# Nanobody mutations at the surface of a phage envelope protein

## The starting interface

The starting design was a 125-residue nanobody set against a phage envelope protein from bacteria. Nothing was tested at the bench: all structures and effects on binding were computed.

Target sequence: MFTLQQIDELHARLGKAKTLALYVRSLHAIGVEHYESYVADGHSEYFGKDGYTIVSPPVHNPLVIADVSQPESFLQHLRRHELGETGYMDMSRGLAESGIEKWSVDAVGMTMTFYDMAGNAMLVNEIS

Starting nanobody: EVQLVESGGGLVQPGGSLRLSCAASGVTDPVIGGGWFRQAPGKGREFVATHGTTGGSTRTNYADSVKGRFTISRDNAGNSVYLQMNSLRAEDTAVYYCLFVVDDPDYLGYPRQYWGQGTQVTVSS

Predicted complex (target, then binder):
Amino acid sequence: MFTLQQIDELHARLGKAKTLALYVRSLHAIGVEHYESYVADGHSEYFGKDGYTIVSPPVHNPLVIADVSQPESFLQHLRRHELGETGYMDMSRGLAESGIEKWSVDAVGMTMTFYDMAGNAMLVNEIS
Amino acid sequence: EVQLVESGGGLVQPGGSLRLSCAASGVTDPVIGGGWFRQAPGKGREFVATHGTTGGSTRTNYADSVKGRFTISRDNAGNSVYLQMNSLRAEDTAVYYCLFVVDDPDYLGYPRQYWGQGTQVTVSS
């Protein structure tokens, strides 16, 4: 059974952009099959085998997620963050304004999918 | 290097009060949130109280088990966070950990979290 403490320890060591693939593989090694991170308050849900689930607490004040998604704005905010030009909060505000509710990381398939409020997959990236 | 030091724990009778403090040093990136968690013997780390900052506003969240009894606050002039614990019960006995959530631009998709070493709170009749 994985714990939030184990995840936090892995993230501290491997949560950077250049080590993302190793971070996700390490999460899988402790039993995480996928996780979802929510834009509105920064909490995450981690899912393992047999319905095992743990939930992190909110990490920031709530943001309002736009009801109508804006794909080009979303991609610009995401890319700037991936390039290290913006921090987590600036990215989160941009994604919220662009209508993104959450992203899902599949630790088995090594993909990351971004969803709007209606559940539409707005982007699917391979984690490499 | 970021370091967190918790203080203010100790032994107290049921119904008593304690005030926990957590001081951060070495923080060079924005603090966007934080809080207090606790861990009783043989149990996992449990959410107690969190705060977040966005555009100068602060919002707080509390675990149902502590609502109305515990109050989280923050020193606006520094990197310190506090937990005022009133009407303490035996079930509040735990090691209490502070958390600072920092917007480190090197970290992708999830902010950097820093945890204190813990301070023991024991509520015993």

Numbering runs sequentially along each chain, not by an antibody scheme, and residues belong to the nanobody unless assigned to the target.

In CDR3, Tyr107 lay against target His11, Ala12, Gly15 and Lys16, while Leu108 reached target Ala17, His81 and Glu82. Asp103 hydrogen-bonded to the backbone of target Tyr88 and Met89, which Ile32 of CDR1 also touched. CDR2 followed the target's Pro57–Asn61 loop, and framework Trp115 hydrogen-bonded to target Asp8. Each design was built on, and compared with, the best so far: the incumbent.

## Around target Tyr88 and Met89

The first design carried asparagine in place of Gly52, serine in place of Thr54, alanine in place of Asp103 and serine in place of Pro111. It was predicted to diminish binding sharply, and no reliable complex emerged. Alanine cannot make Asp103's side-chain hydrogen bonds, and Pro111 had rested on target Tyr88, but no single mutation could be blamed.

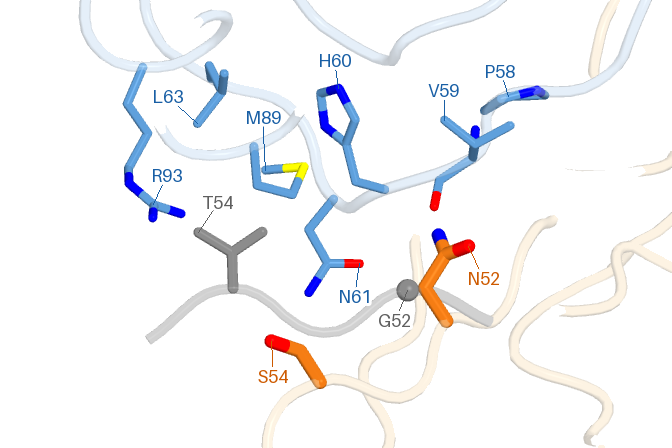
Asparagine in place of Gly52 and serine in place of Thr54 near target His60 and Asn61, with old side chains gray, new ones orange and target residues blue. The close-ups each come from a single predicted structure, whose polar contacts are dashed; some don't hold up in repeat predictions, and the text doesn't count them.

Valine in place of Ile32, with leucine in place of Pro105, was also predicted to diminish binding greatly, leaving the nanobody's placement uncertain. Ile32 had touched target Tyr88 and Met89, whereas Pro105 had no lasting contact. Either reduced packing or an altered CDR3 shape might explain the loss.

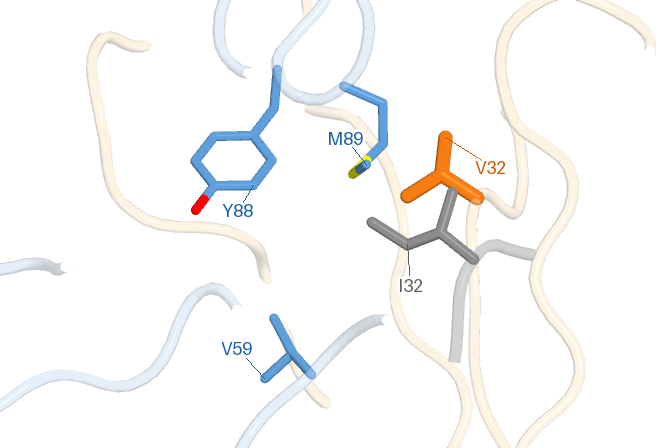
Valine in place of Ile32, beside target Tyr88 and Met89.

Asparagine in place of Asp103, alone, was predicted to diminish binding severely. No dependable arrangement was found. Since the two side chains are similar in size, the starting design may have relied on the carboxylate to accept hydrogen bonds from the target backbone.

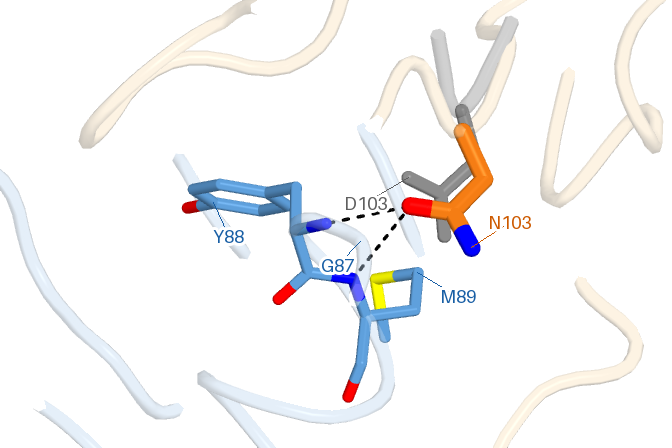
Asparagine in place of Asp103, beside target Gly87, Tyr88 and Met89.

## CDR3 and the surface around target His81

Phenylalanine in place of Leu108 was predicted to boost binding, and this design became the incumbent. The residue kept its backbone hydrogen bond to target Gly15 and its earlier packing, while also reaching target Leu20, Leu78 and Met112. The larger ring probably filled this hydrophobic recess more completely.

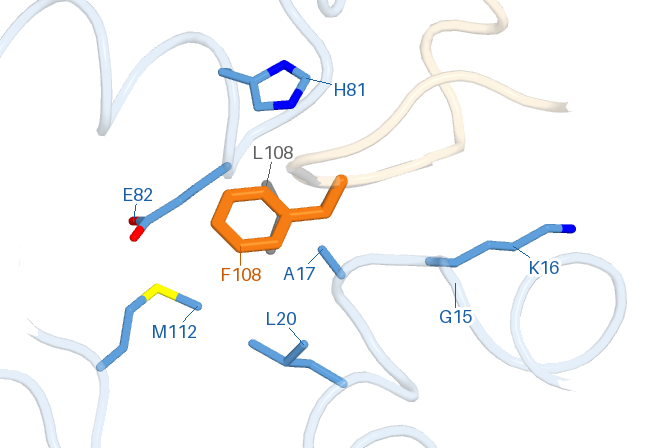
Phenylalanine in place of Leu108, among target Ala17, Leu20, His81 and Met112.

The next design combined alanine in place of Gly52, asparagine in place of Asp106 and tyrosine in place of Pro111. Predicted binding diminished steeply, and the complex could not be placed with confidence. Asp106 had touched target Lys16, and Pro111 target Tyr88. A bulky tyrosine might have crowded the latter site, but the cause remained unresolved.

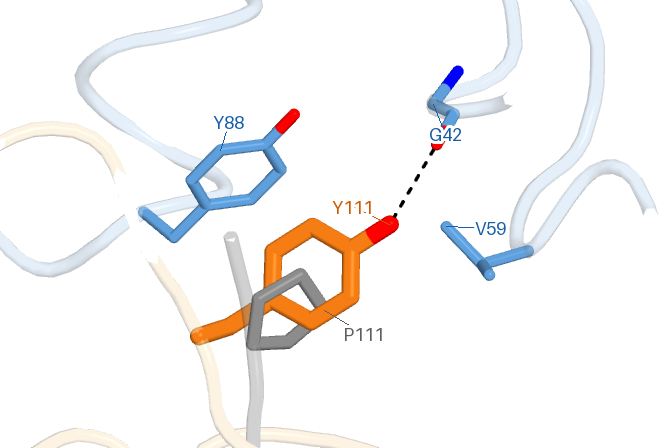
Tyrosine in place of Pro111, near target Val59 and Tyr88.

Tyrosine in place of Arg59, arginine in place of Tyr107 and leucine in place of Gly109 were together predicted to boost binding, and all were carried forward. Leu109 retained the backbone hydrogen bond to target His81 and added packing against target His81, Met91, Trp103 and Met112, although Phe108 lost target Leu78 and Met112. Arg107 bonded to the backbone of target His11 and Ala12, despite the like charge of nearby target Lys16, and Tyr59 added packing against target Asn61. Covering nonpolar surface with leucine plausibly helped, though its share was not isolated.

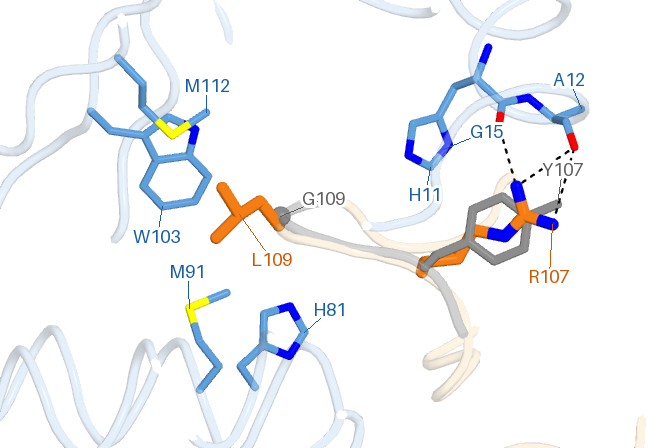
Arginine in place of Tyr107 and leucine in place of Gly109, with target His11, His81, Met91 and Trp103.

## The target's N-terminal helix and neighbouring surfaces

Leucine in place of Ile32, isoleucine in place of Gly52, arginine in place of Tyr59 and arginine in place of Tyr110 came next. The set was predicted to boost binding and became the incumbent. Ile52 lay against target Pro58, Val59 and His60, where glycine had only grazed the loop. Arg110 formed a salt bridge with target Asp8. Leu32 touched target Met89 but no longer target Tyr88, and the restored Arg59 lacked its backbone hydrogen bond. The added packing and charge pairing may both have contributed.

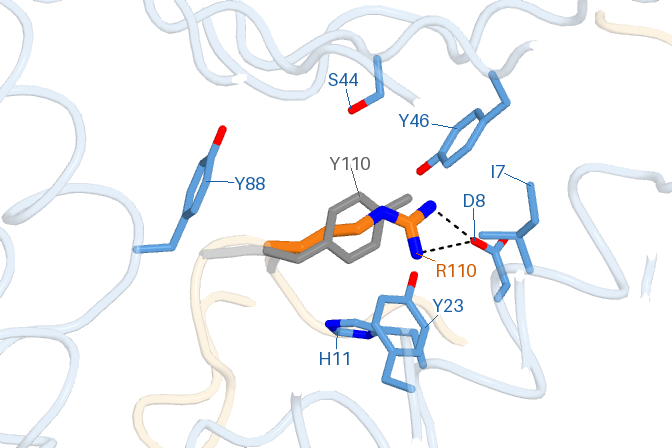
Arginine in place of Tyr110, near target Asp8, His11 and Tyr23.

With tyrosine in place of Leu32 and serine in place of Arg107, predicted binding diminished greatly. Serine lost arginine's hydrogen bonds to the backbone of target His11 and Ala12. Tyr32 still met target Met89, but Asp103 lost its bond to that residue, so either site could have been responsible.

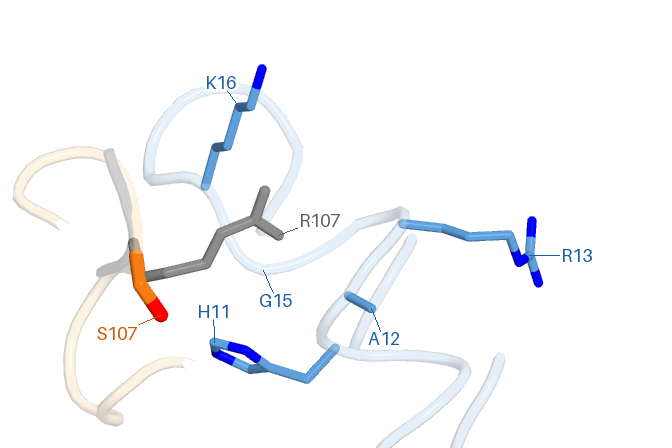
Serine in place of Arg107, near target His11, Ala12 and Lys16.

Alanine in place of Thr53, lysine in place of Arg59 and aspartate in place of Arg107 were predicted to diminish binding. Aspartate removed the like charge beside target Lys16, yet formed no salt bridge and lost the bonds to the target backbone. Lys59 gave up packing against target Asn61 and Pro62, while position 53 had little contact to lose.

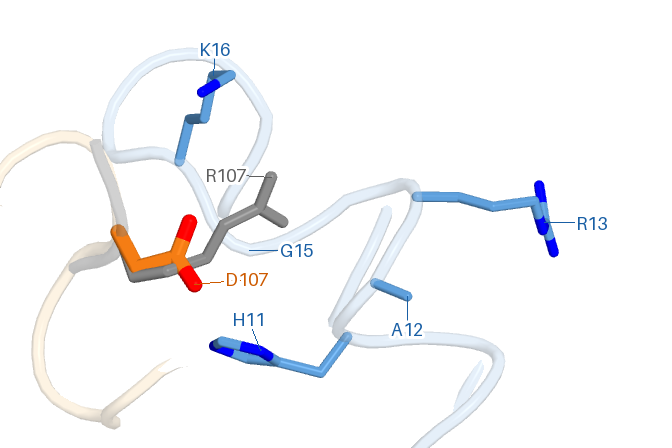
Aspartate in place of Arg107, beside target His11 and Lys16.

A design with leucine in place of Asp103 and methionine in place of Phe108 was predicted to diminish binding sharply. It yielded no trustworthy complex. Both a hydrogen-bond acceptor and the ring in the hydrophobic recess had been removed, and their effects could not be separated.

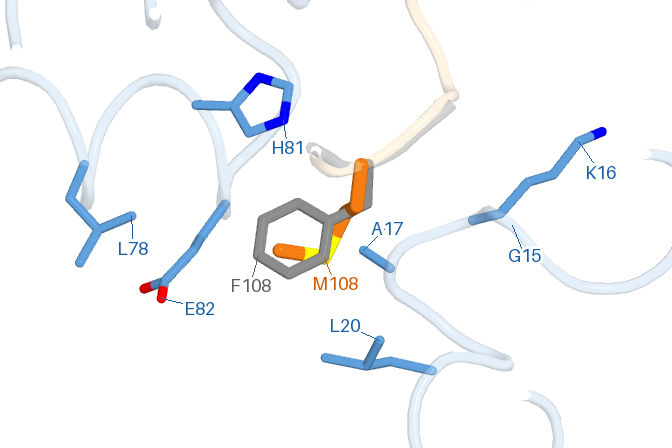
Methionine in place of Phe108, among target Leu20, Leu78 and His81.

Leucine in place of Thr50, glutamine in place of Arg110 and leucine in place of Pro111 diminished predicted binding. Gln110 exchanged the salt bridge to target Asp8 for hydrogen bonds to target His11 and Tyr23. Leu50 lost contact with target Pro57, whereas Leu111 kept proline's partners. The missing charge pair or looser CDR2 packing may have accounted for the decline.

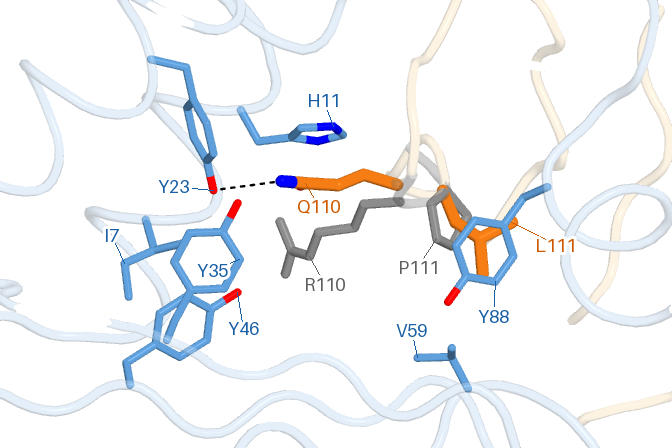
Glutamine in place of Arg110 and leucine in place of Pro111, with target His11, Tyr23, Val59 and Tyr88.

On its own, glycine in place of Arg107 was predicted to diminish binding. Glycine merely brushed the target, losing the hydrogen bonds and packing around target His11. Arginine's contacts therefore appeared to outweigh any repulsion from target Lys16, although added loop flexibility may also have mattered.

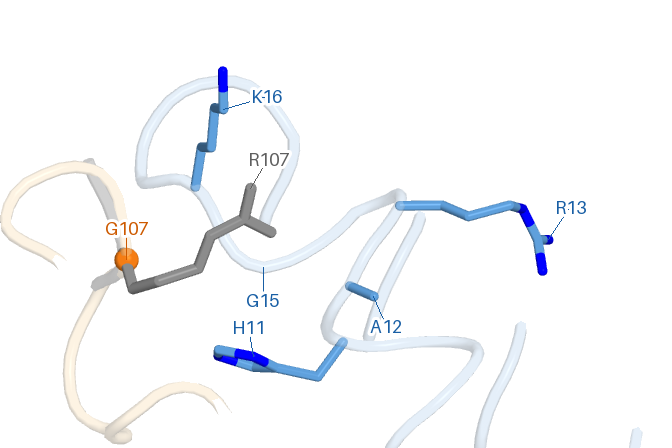
Glycine in place of Arg107, near target His11, Ala12 and Gly15.

## CDR2 and the region around target Val59

Tryptophan in place of Ile52 was predicted to diminish binding. The ring kept isoleucine's partners and also reached target Asn61, but the backbones of Thr54 and Ser57 lost their hydrogen bonds to that residue. The extra bulk probably disturbed the fit between the loops.

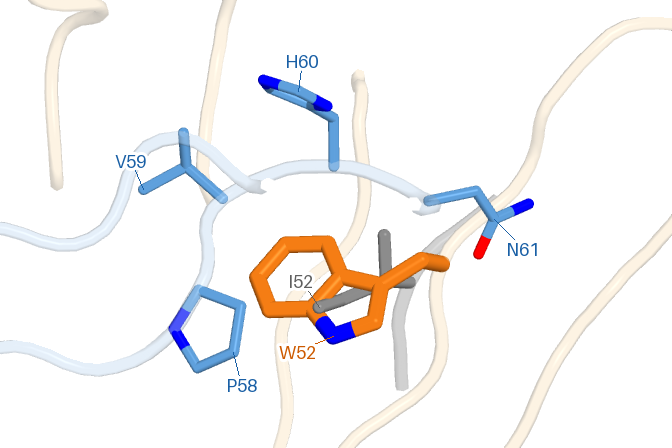
Tryptophan in place of Ile52, against target Pro58, Val59, His60 and Asn61.

Aspartate in place of Gly55, paired with threonine in place of Gln113, was predicted to boost binding, and both were kept. Asp55 formed a salt bridge with target Arg93, where glycine had made no stable contact. Thr113 touched target Asp8, as glutamine had. The new charge pair was the likelier cause, though it was not tested alone.

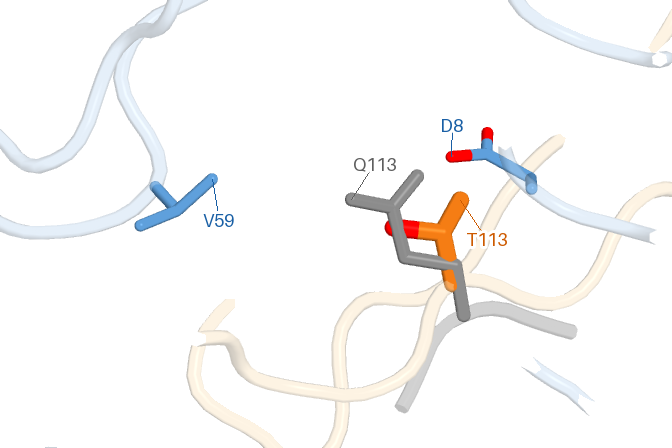
Threonine in place of Gln113, near target Asp8 and Val59.

Serine in place of Leu32, glycine in place of Ser57 and glutamine in place of Asp103 left predicted binding about the same, so the incumbent stayed. Positions 32 and 103 largely let go of target Tyr88 and Met89, while Gly57 kept the backbone bond to target Asn61. A new salt bridge between Asp106 and target Lys16 may have compensated, but the contacts did not fully explain why losing Asp103 was tolerated here.

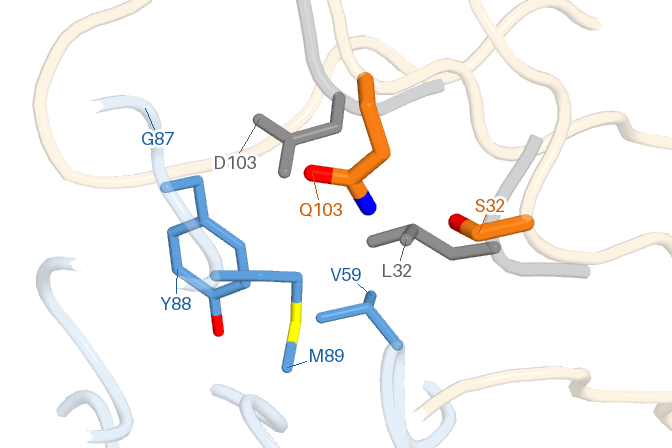
Glutamine in place of Asp103 and serine in place of Leu32, near target Tyr88 and Met89.

With aspartate in place of Thr58 and serine in place of Val101, predicted binding was essentially unchanged, and neither was retained. Position 58 still only skimmed target Asn61. Ser101 lost contact with target Val59, perhaps offset by new contacts from Arg110 to target Tyr23 and from Trp115 to target Leu4.

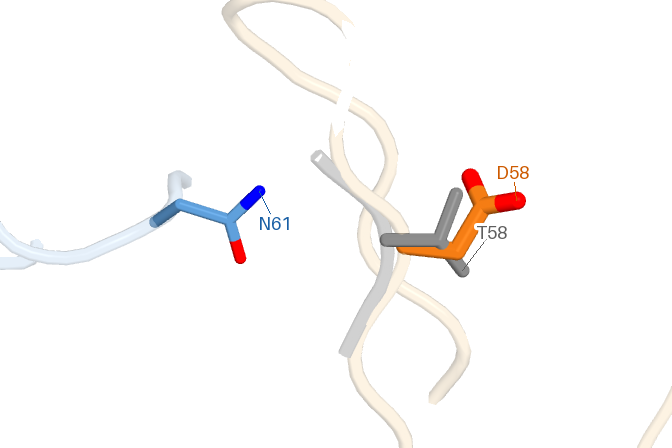
Aspartate in place of Thr58, beside target Asn61.

## The complete interface

The best design was the incumbent that gained Asp55 and Thr113, having already acquired Leu32, Ile52, Arg107, Phe108, Leu109 and Arg110. Together, these mutations were predicted to boost binding greatly over the start, with a confidently modelled interface.

Final nanobody: EVQLVESGGGLVQPGGSLRLSCAASGVTDPVLGGGWFRQAPGKGREFVATHITTDGSTRTNYADSVKGRFTISRDNAGNSVYLQMNSLRAEDTAVYYCLFVVDDPDRFLRPRTYWGQGTQVTVSS

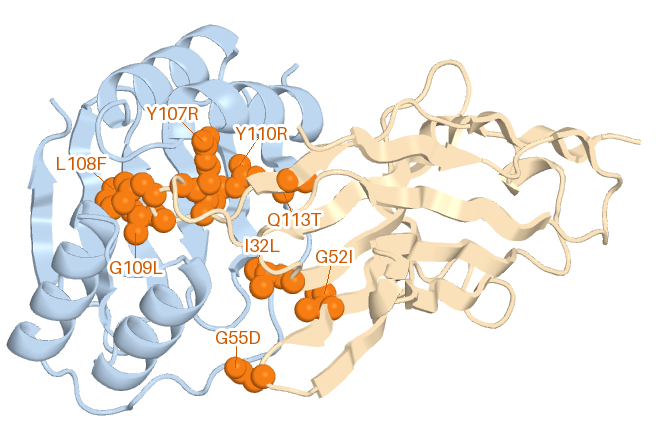
The final complex, with the target pale blue, the nanobody pale orange and side chains that differ from the start as orange spheres.

The predictions favored a CDR3 that filled the hydrophobic surface around target His81, with phenylalanine at 108 and leucine at 109, and held the target's N-terminal helix with arginines at 107 and 110. In CDR2, they favored a medium-sized aliphatic residue at 52, an acid at 55 facing target Arg93, and intact backbone bonds to target Asn61. Single mutations supported the choices at 52, 107 and 108, whereas those at 55, 109 and 110 rested on combined changes.

Aspartate was the safest choice at 103, against the backbone of target Tyr88 and Met89, although one glutamine-bearing design held level. The predictions argued against small or acidic residues at 107, tryptophan at 52 and, less directly, loss of the positive charge facing target Asp8.